Nanobody mutants against the ribonuclease P protein component

The target is the ribonuclease P protein component from Actinomycetes.

Target sequence: MLSTAHRLRDAEDFRTTTRHGKRASSRTLVAHLRLPEGASADEPLVGFVVGRNVGSAVVRNAVKRRLRHLVRGRLMLLPAGSALVVRAKPNAAGATSADLGAGLDDVLSRVLDPR

Starting nanobody, numbered sequentially along the chain: EVQLVESGGRLVRTGGSLRLSCAASGLTFSGYYMSWFRQAPGKEREVVADINSSGSKTWHADFVKGRFTISRDNAKNTVYLQMNSLKPEDTAVYYCARDADPRSAEPGHWGQGTQVTVSS

Every structure and binding effect described here is computed, not measured.

1. D101E and P107D both fall in the binder's CDR3, where D101 has a backbone hydrogen bond with target R19 and P107 rests against the same arginine. Once both mutations are in the sequence, predicted affinity is lower. The mutant cannot be placed reliably on the target. Losing the proline may loosen the loop, but the longer acid at 101 could also be responsible. The starting design remains the template.

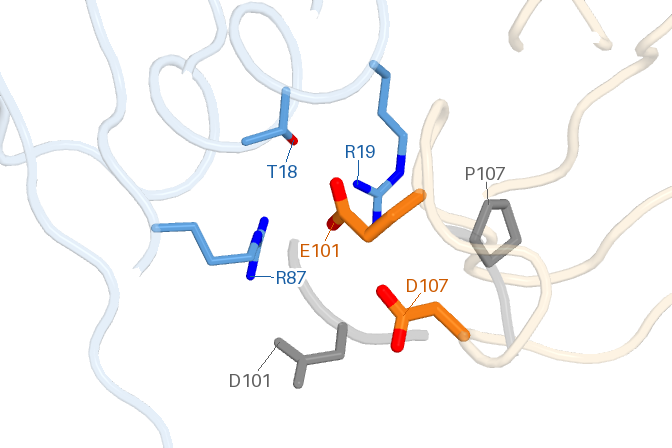
D101E and P107D are laid onto the template's pose near target T18, R19 and R87, with old side chains gray, new ones orange and target residues blue. Here and below, any dashes link polar atoms that lie close in one sampled model; the discussion ignores those that don't recur across predictions.

2. K57N replaces a CDR2 lysine that forms a salt bridge with target E12. The prediction for K57N: a worse binder. No dependable complex emerges. Neutral asparagine cannot keep the charge pairing, which may matter in this particular template. K57 stays.

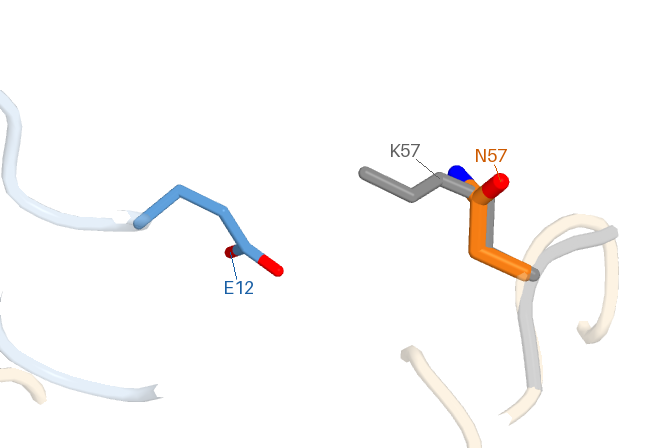
K57N is overlaid on the template's pose beside target E12.

3. S104D changes a CDR3 serine that has backbone hydrogen bonds with target R19 and R87. S104D is computed to be unfavorable for binding. The mutant's placement is uncertain. An acid looks like a natural partner for arginines, but a small neutral residue may better suit such a close backbone approach. The template keeps S104.

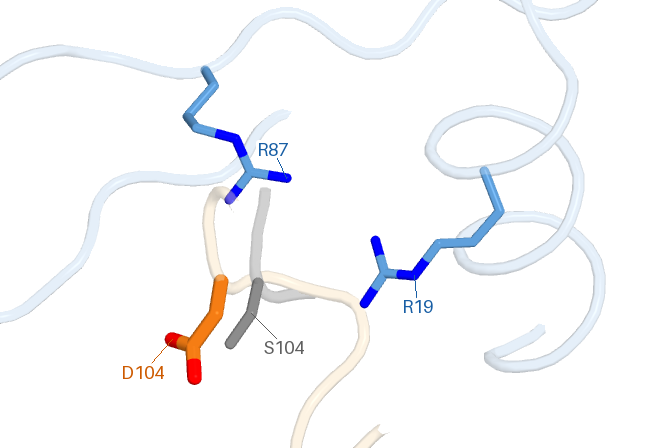
S104D is overlaid on the template's pose with target R19 and R87.

4. W59Q replaces a CDR2 tryptophan that lies against target H20 and hydrogen-bonds to it. R103M replaces a CDR3 arginine that touches target F14 and has a backbone hydrogen bond with target R87. The pair on the target: probable impairment of modelled binding. No clear binding mode is found. Glutamine lacks tryptophan's broad ring, a plausible cost that cannot be separated from the methionine's effect. Neither is kept.

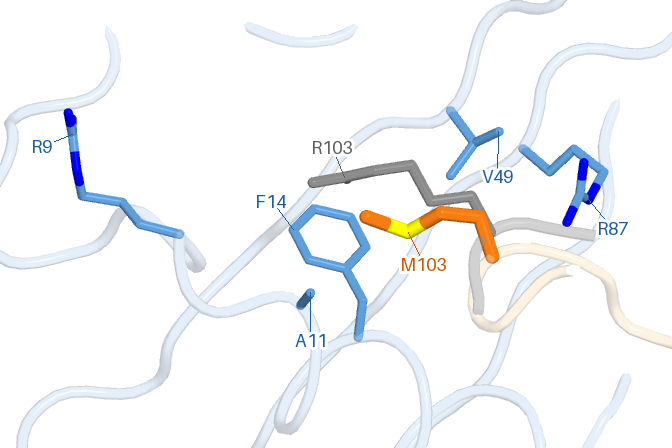
R103M is shown among target R9, A11, F14, V49 and R87.

5. R103Y alone changes the same arginine, with its side chain against target F14 and its backbone bond to target R87. Once R103Y is in the sequence, predicted affinity is much higher. Y103 keeps those contacts and also reaches target A11. Elsewhere, binder D99 settles against target R15 and binder S104 gains a hydrogen bond to target R19. An aromatic ring probably fits this nonpolar patch better than a flexible, charged chain, and may steady the loop. This mutant becomes the template.

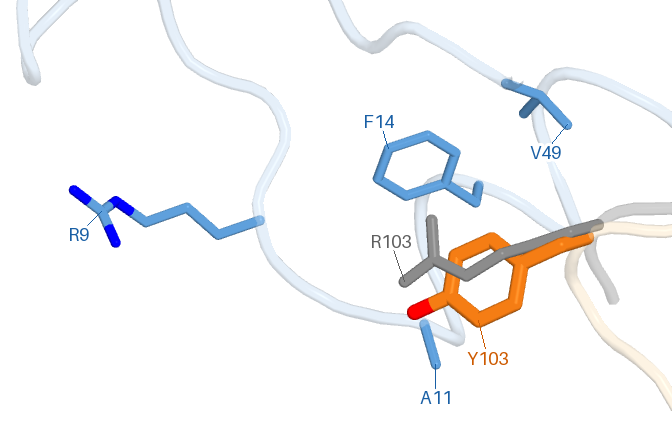
R103Y is shown with target R9, A11, F14 and V49.

6. Y33P replaces a CDR1 tyrosine that hydrogen-bonds to target E12 and leans on target R15, while S54G changes a CDR2 serine with no lasting target contact. Y33P with S54G: a better binder, by prediction. P33 still touches R15, but the hydrogen bond to E12 goes, as does binder K57's salt bridge. Target R15 gains a salt bridge with binder D50 and a backbone-to-backbone hydrogen bond with binder P102, and binder D99 now lies against target R19. The compact proline may let the target helix seat more closely, though the glycine could contribute. Both mutations enter the template.

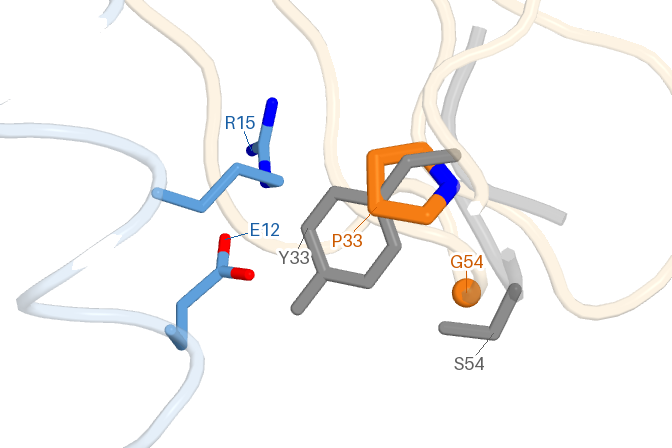
Y33P and S54G are shown with target E12 and R15.

7. Y103F removes the hydroxyl from the CDR3 tyrosine, which in this template touches target A11, F14 and V49. Y103F is predicted to be unfavorable for binding. F103 retains A11, F14 and the backbone bond to target R87 but no longer reaches V49, and binder P102 loses its backbone bond with target R15. The hydroxyl seems to supply useful reach. Y103 stays.

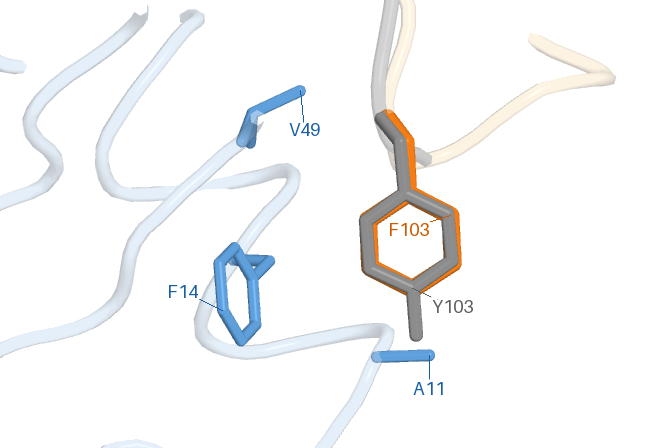
Y103F is shown with target A11, F14 and V49.

8. P33Y restores tyrosine where the proline meets target R15, and E106D shortens a CDR3 acid that only grazes target R19. These mutations on the target: probable severe impairment of computed binding. Y33 hydrogen-bonds to target E12 and presses against E12 and R15, while D106 remains marginal. Binder D99 loses its close fit against R19, and binder S104 its backbone bond to target R87. The bulky ring may hold CDR3 out of position, consistent with mutant 6, although neither comparison isolates position 33. The template stands.

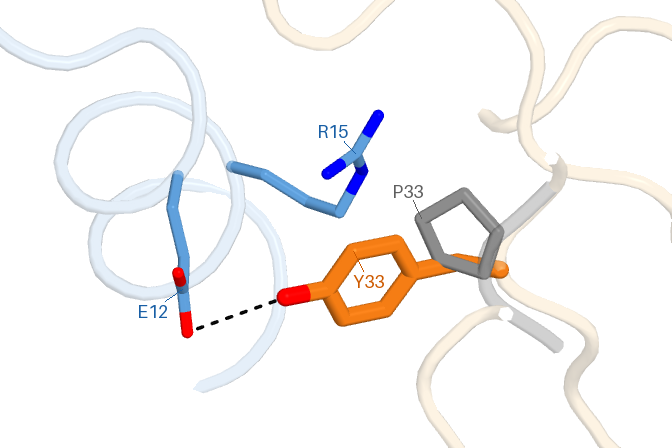
P33Y is shown beside target E12 and R15.

9. W59S removes the CDR2 ring lying against target H20. S104W enlarges the serine that hydrogen-bonds to target R19 and has backbone bonds with target R19 and R87. Once both are in the sequence, expected affinity is much lower. The complex is too uncertain to assign contacts. An uncovered H20, crowding beside the arginines, or both could account for the drop. Both mutations are discarded.

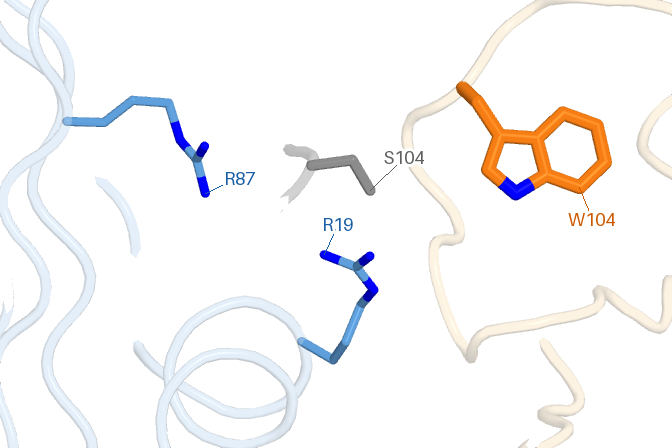
S104W is overlaid on the template's pose near target R19 and R87.

10. D99G removes a CDR3 side chain that sits against target R15 and R19 and forms salt bridges with both. D99G: a far worse binder in the prediction. The mutant finds no convincing orientation. The lost charge pairing is the likely cause, perhaps compounded by glycine's flexibility. D99 stays.

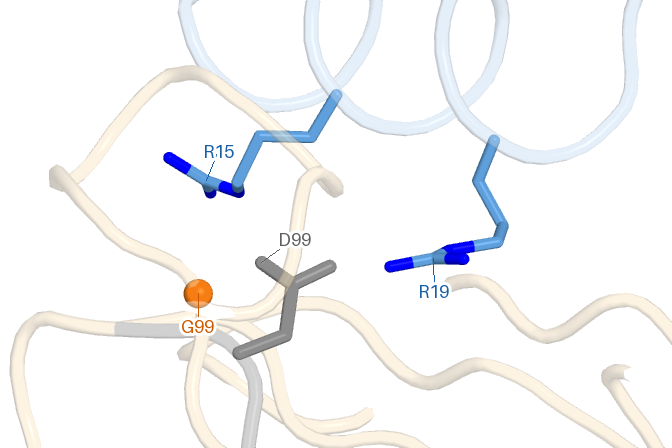
D99G is shown with target R15 and R19.

11. D50L replaces a CDR2 aspartate that pairs with target R15, touches target H20 and sits near the like-charged target E12. A105Y enlarges a CDR3 alanine that rests on target R87 and has a backbone bond with target R19. The combination is modelled as strongly unfavorable for binding. No trustworthy arrangement results. Any relief of repulsion from E12 is apparently outweighed by the lost salt bridge, the tyrosine's bulk, or both. The template is unchanged.

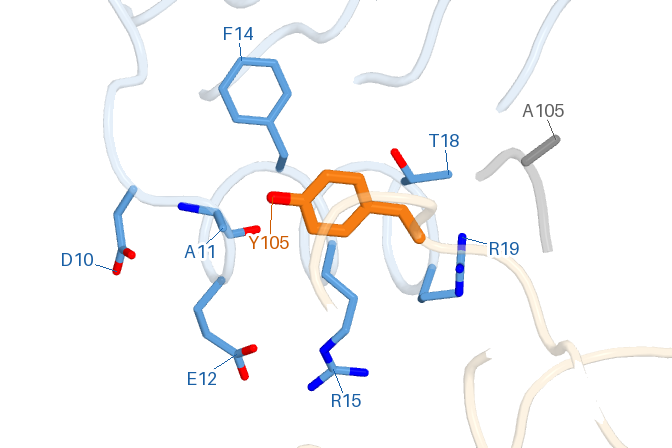
A105Y is overlaid on the template's pose, with target residues including F14, R15, T18 and R19.

12. K57R changes the CDR2 lysine, which has had no persistent target contact since mutant 6. K57R on the target: probably a wash for predicted binding. R57 likewise finds no regular partner, so exchanging one positive side chain for another presumably alters little. The template keeps K57.

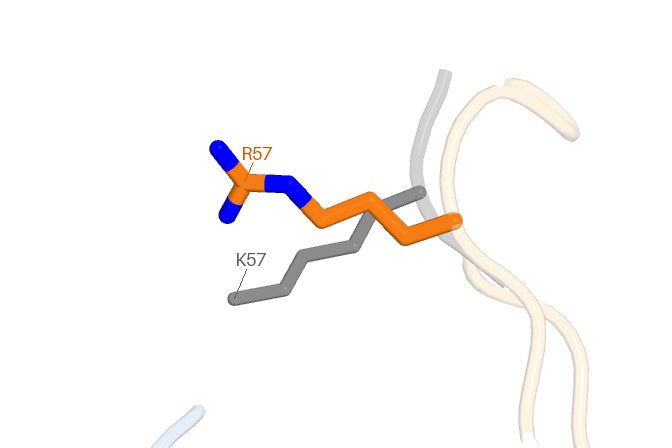
K57R is shown with no target residue close enough to draw.

13. P102V replaces a CDR3 proline that touches target A11 and R15 and shares a backbone hydrogen bond with R15. Y103R removes the ring lying against target A11, F14 and V49. Once these mutations are in the sequence, computed affinity is much lower. The new contacts cannot be read with confidence. Mutant 5 suggests that returning to arginine explains at least part of the loss, while the valine's share is unknown. Neither is carried forward.

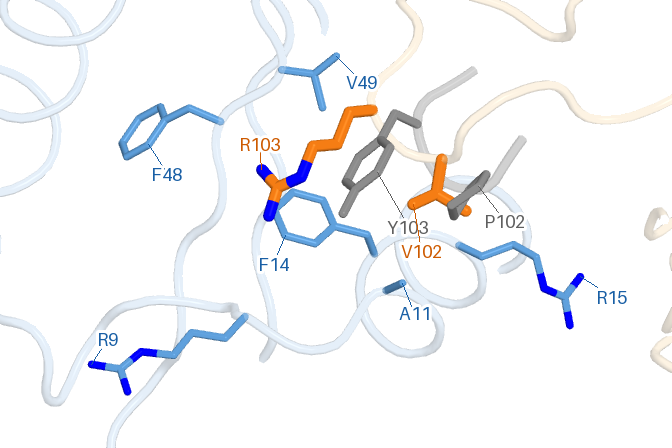
P102V and Y103R are shown with target residues including A11, F14, R15 and V49.

14. P33I changes the CDR1 proline beside target R15, and K57Y changes the unpartnered CDR2 lysine. P33I with K57Y: a much worse binder, as modelled. Its position on the target is unresolved. Branched isoleucine might crowd R15 or reshape CDR1, but losing the positive charge at 57, as in mutant 2, could also matter. The template stands.

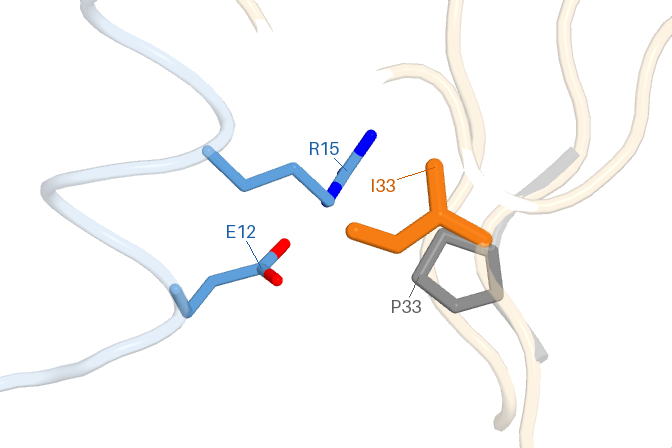
P33I is overlaid on the template's pose near target E12 and R15.

15. S104N and A105V enlarge neighboring CDR3 residues. S104 hydrogen-bonds with target R19 and R87, while A105 has a backbone bond with R19 and rests on R87. The pair is predicted to be highly unfavorable for binding. V105 keeps the alanine's contacts, whereas N104 retains only the backbone bond to R19. This points toward position 104, though the added bulk of either residue could shift the loop. Both are dropped.

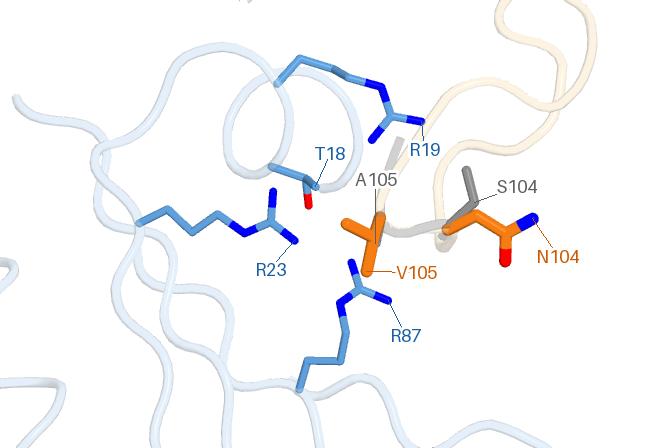
S104N and A105V are shown with target T18, R19, R23 and R87.

16. Y103A trims to a methyl group the tyrosine that contacts target A11, F14 and V49 and has a backbone bond with target R87. Y103A on the target: probable major impairment of predicted binding. No credible complex is obtained. Alanine is likely too small to cover the nonpolar patch. Y103 stays.

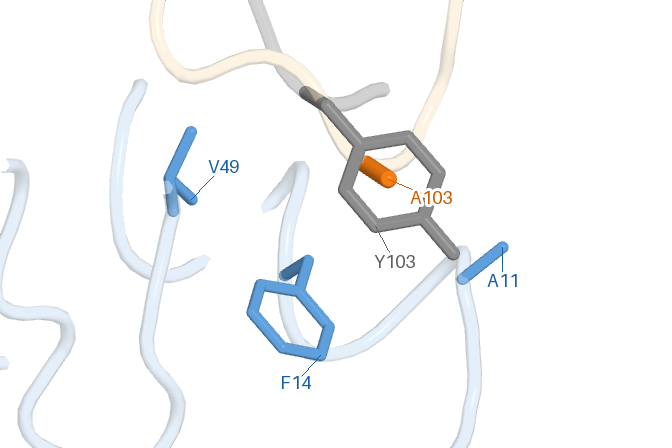
Y103A is shown with target A11, F14 and V49.

The best design overall is mutant 6, which carries Y33P, S54G and R103Y. It is predicted to bind far better than the starting nanobody, and its interface is modelled with confidence.

Final sequence: EVQLVESGGRLVRTGGSLRLSCAASGLTFSGYPMSWFRQAPGKEREVVADINSGGSKTWHADFVKGRFTISRDNAKNTVYLQMNSLKPEDTAVYYCARDADPYSAEPGHWGQGTQVTVSS

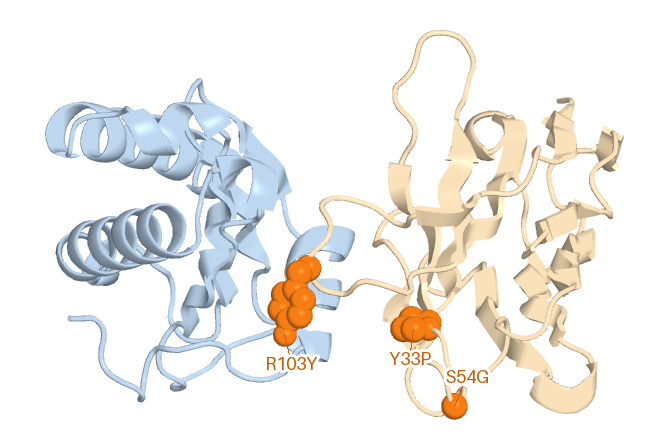
The whole final complex is shown with the target pale blue, the binder pale orange and the side chains that differ from the start as orange spheres.

The predictions favor a binder whose CDR3 fits closely along the target helix bearing A11, F14, R15 and R19, while reaching target V49 and R87 on nearby strands. Single mutations give the clearest preferences. Binder position 99 wants an acid to pair with target R15 and R19. Position 103 wants tyrosine on the nonpolar patch, with phenylalanine worse and arginine or alanine far worse. Position 104 does better with a small, neutral serine than with aspartate, despite the nearby arginines.

Paired mutations suggest, less firmly, keeping the binder's prolines at 33, 102 and 107, a small alanine at 105, aspartate at 50 facing target R15, and tryptophan at 59 against target H20. Binder position 57 accepts lysine or arginine. Framework K65 forms a salt bridge with target E37 in the final model, but its importance is untested. The predictions argue against adding bulk at 104 and 105, removing the acids that meet the target's arginines, or recovering contact with target E12 at the expense of the fit around R15 and R19.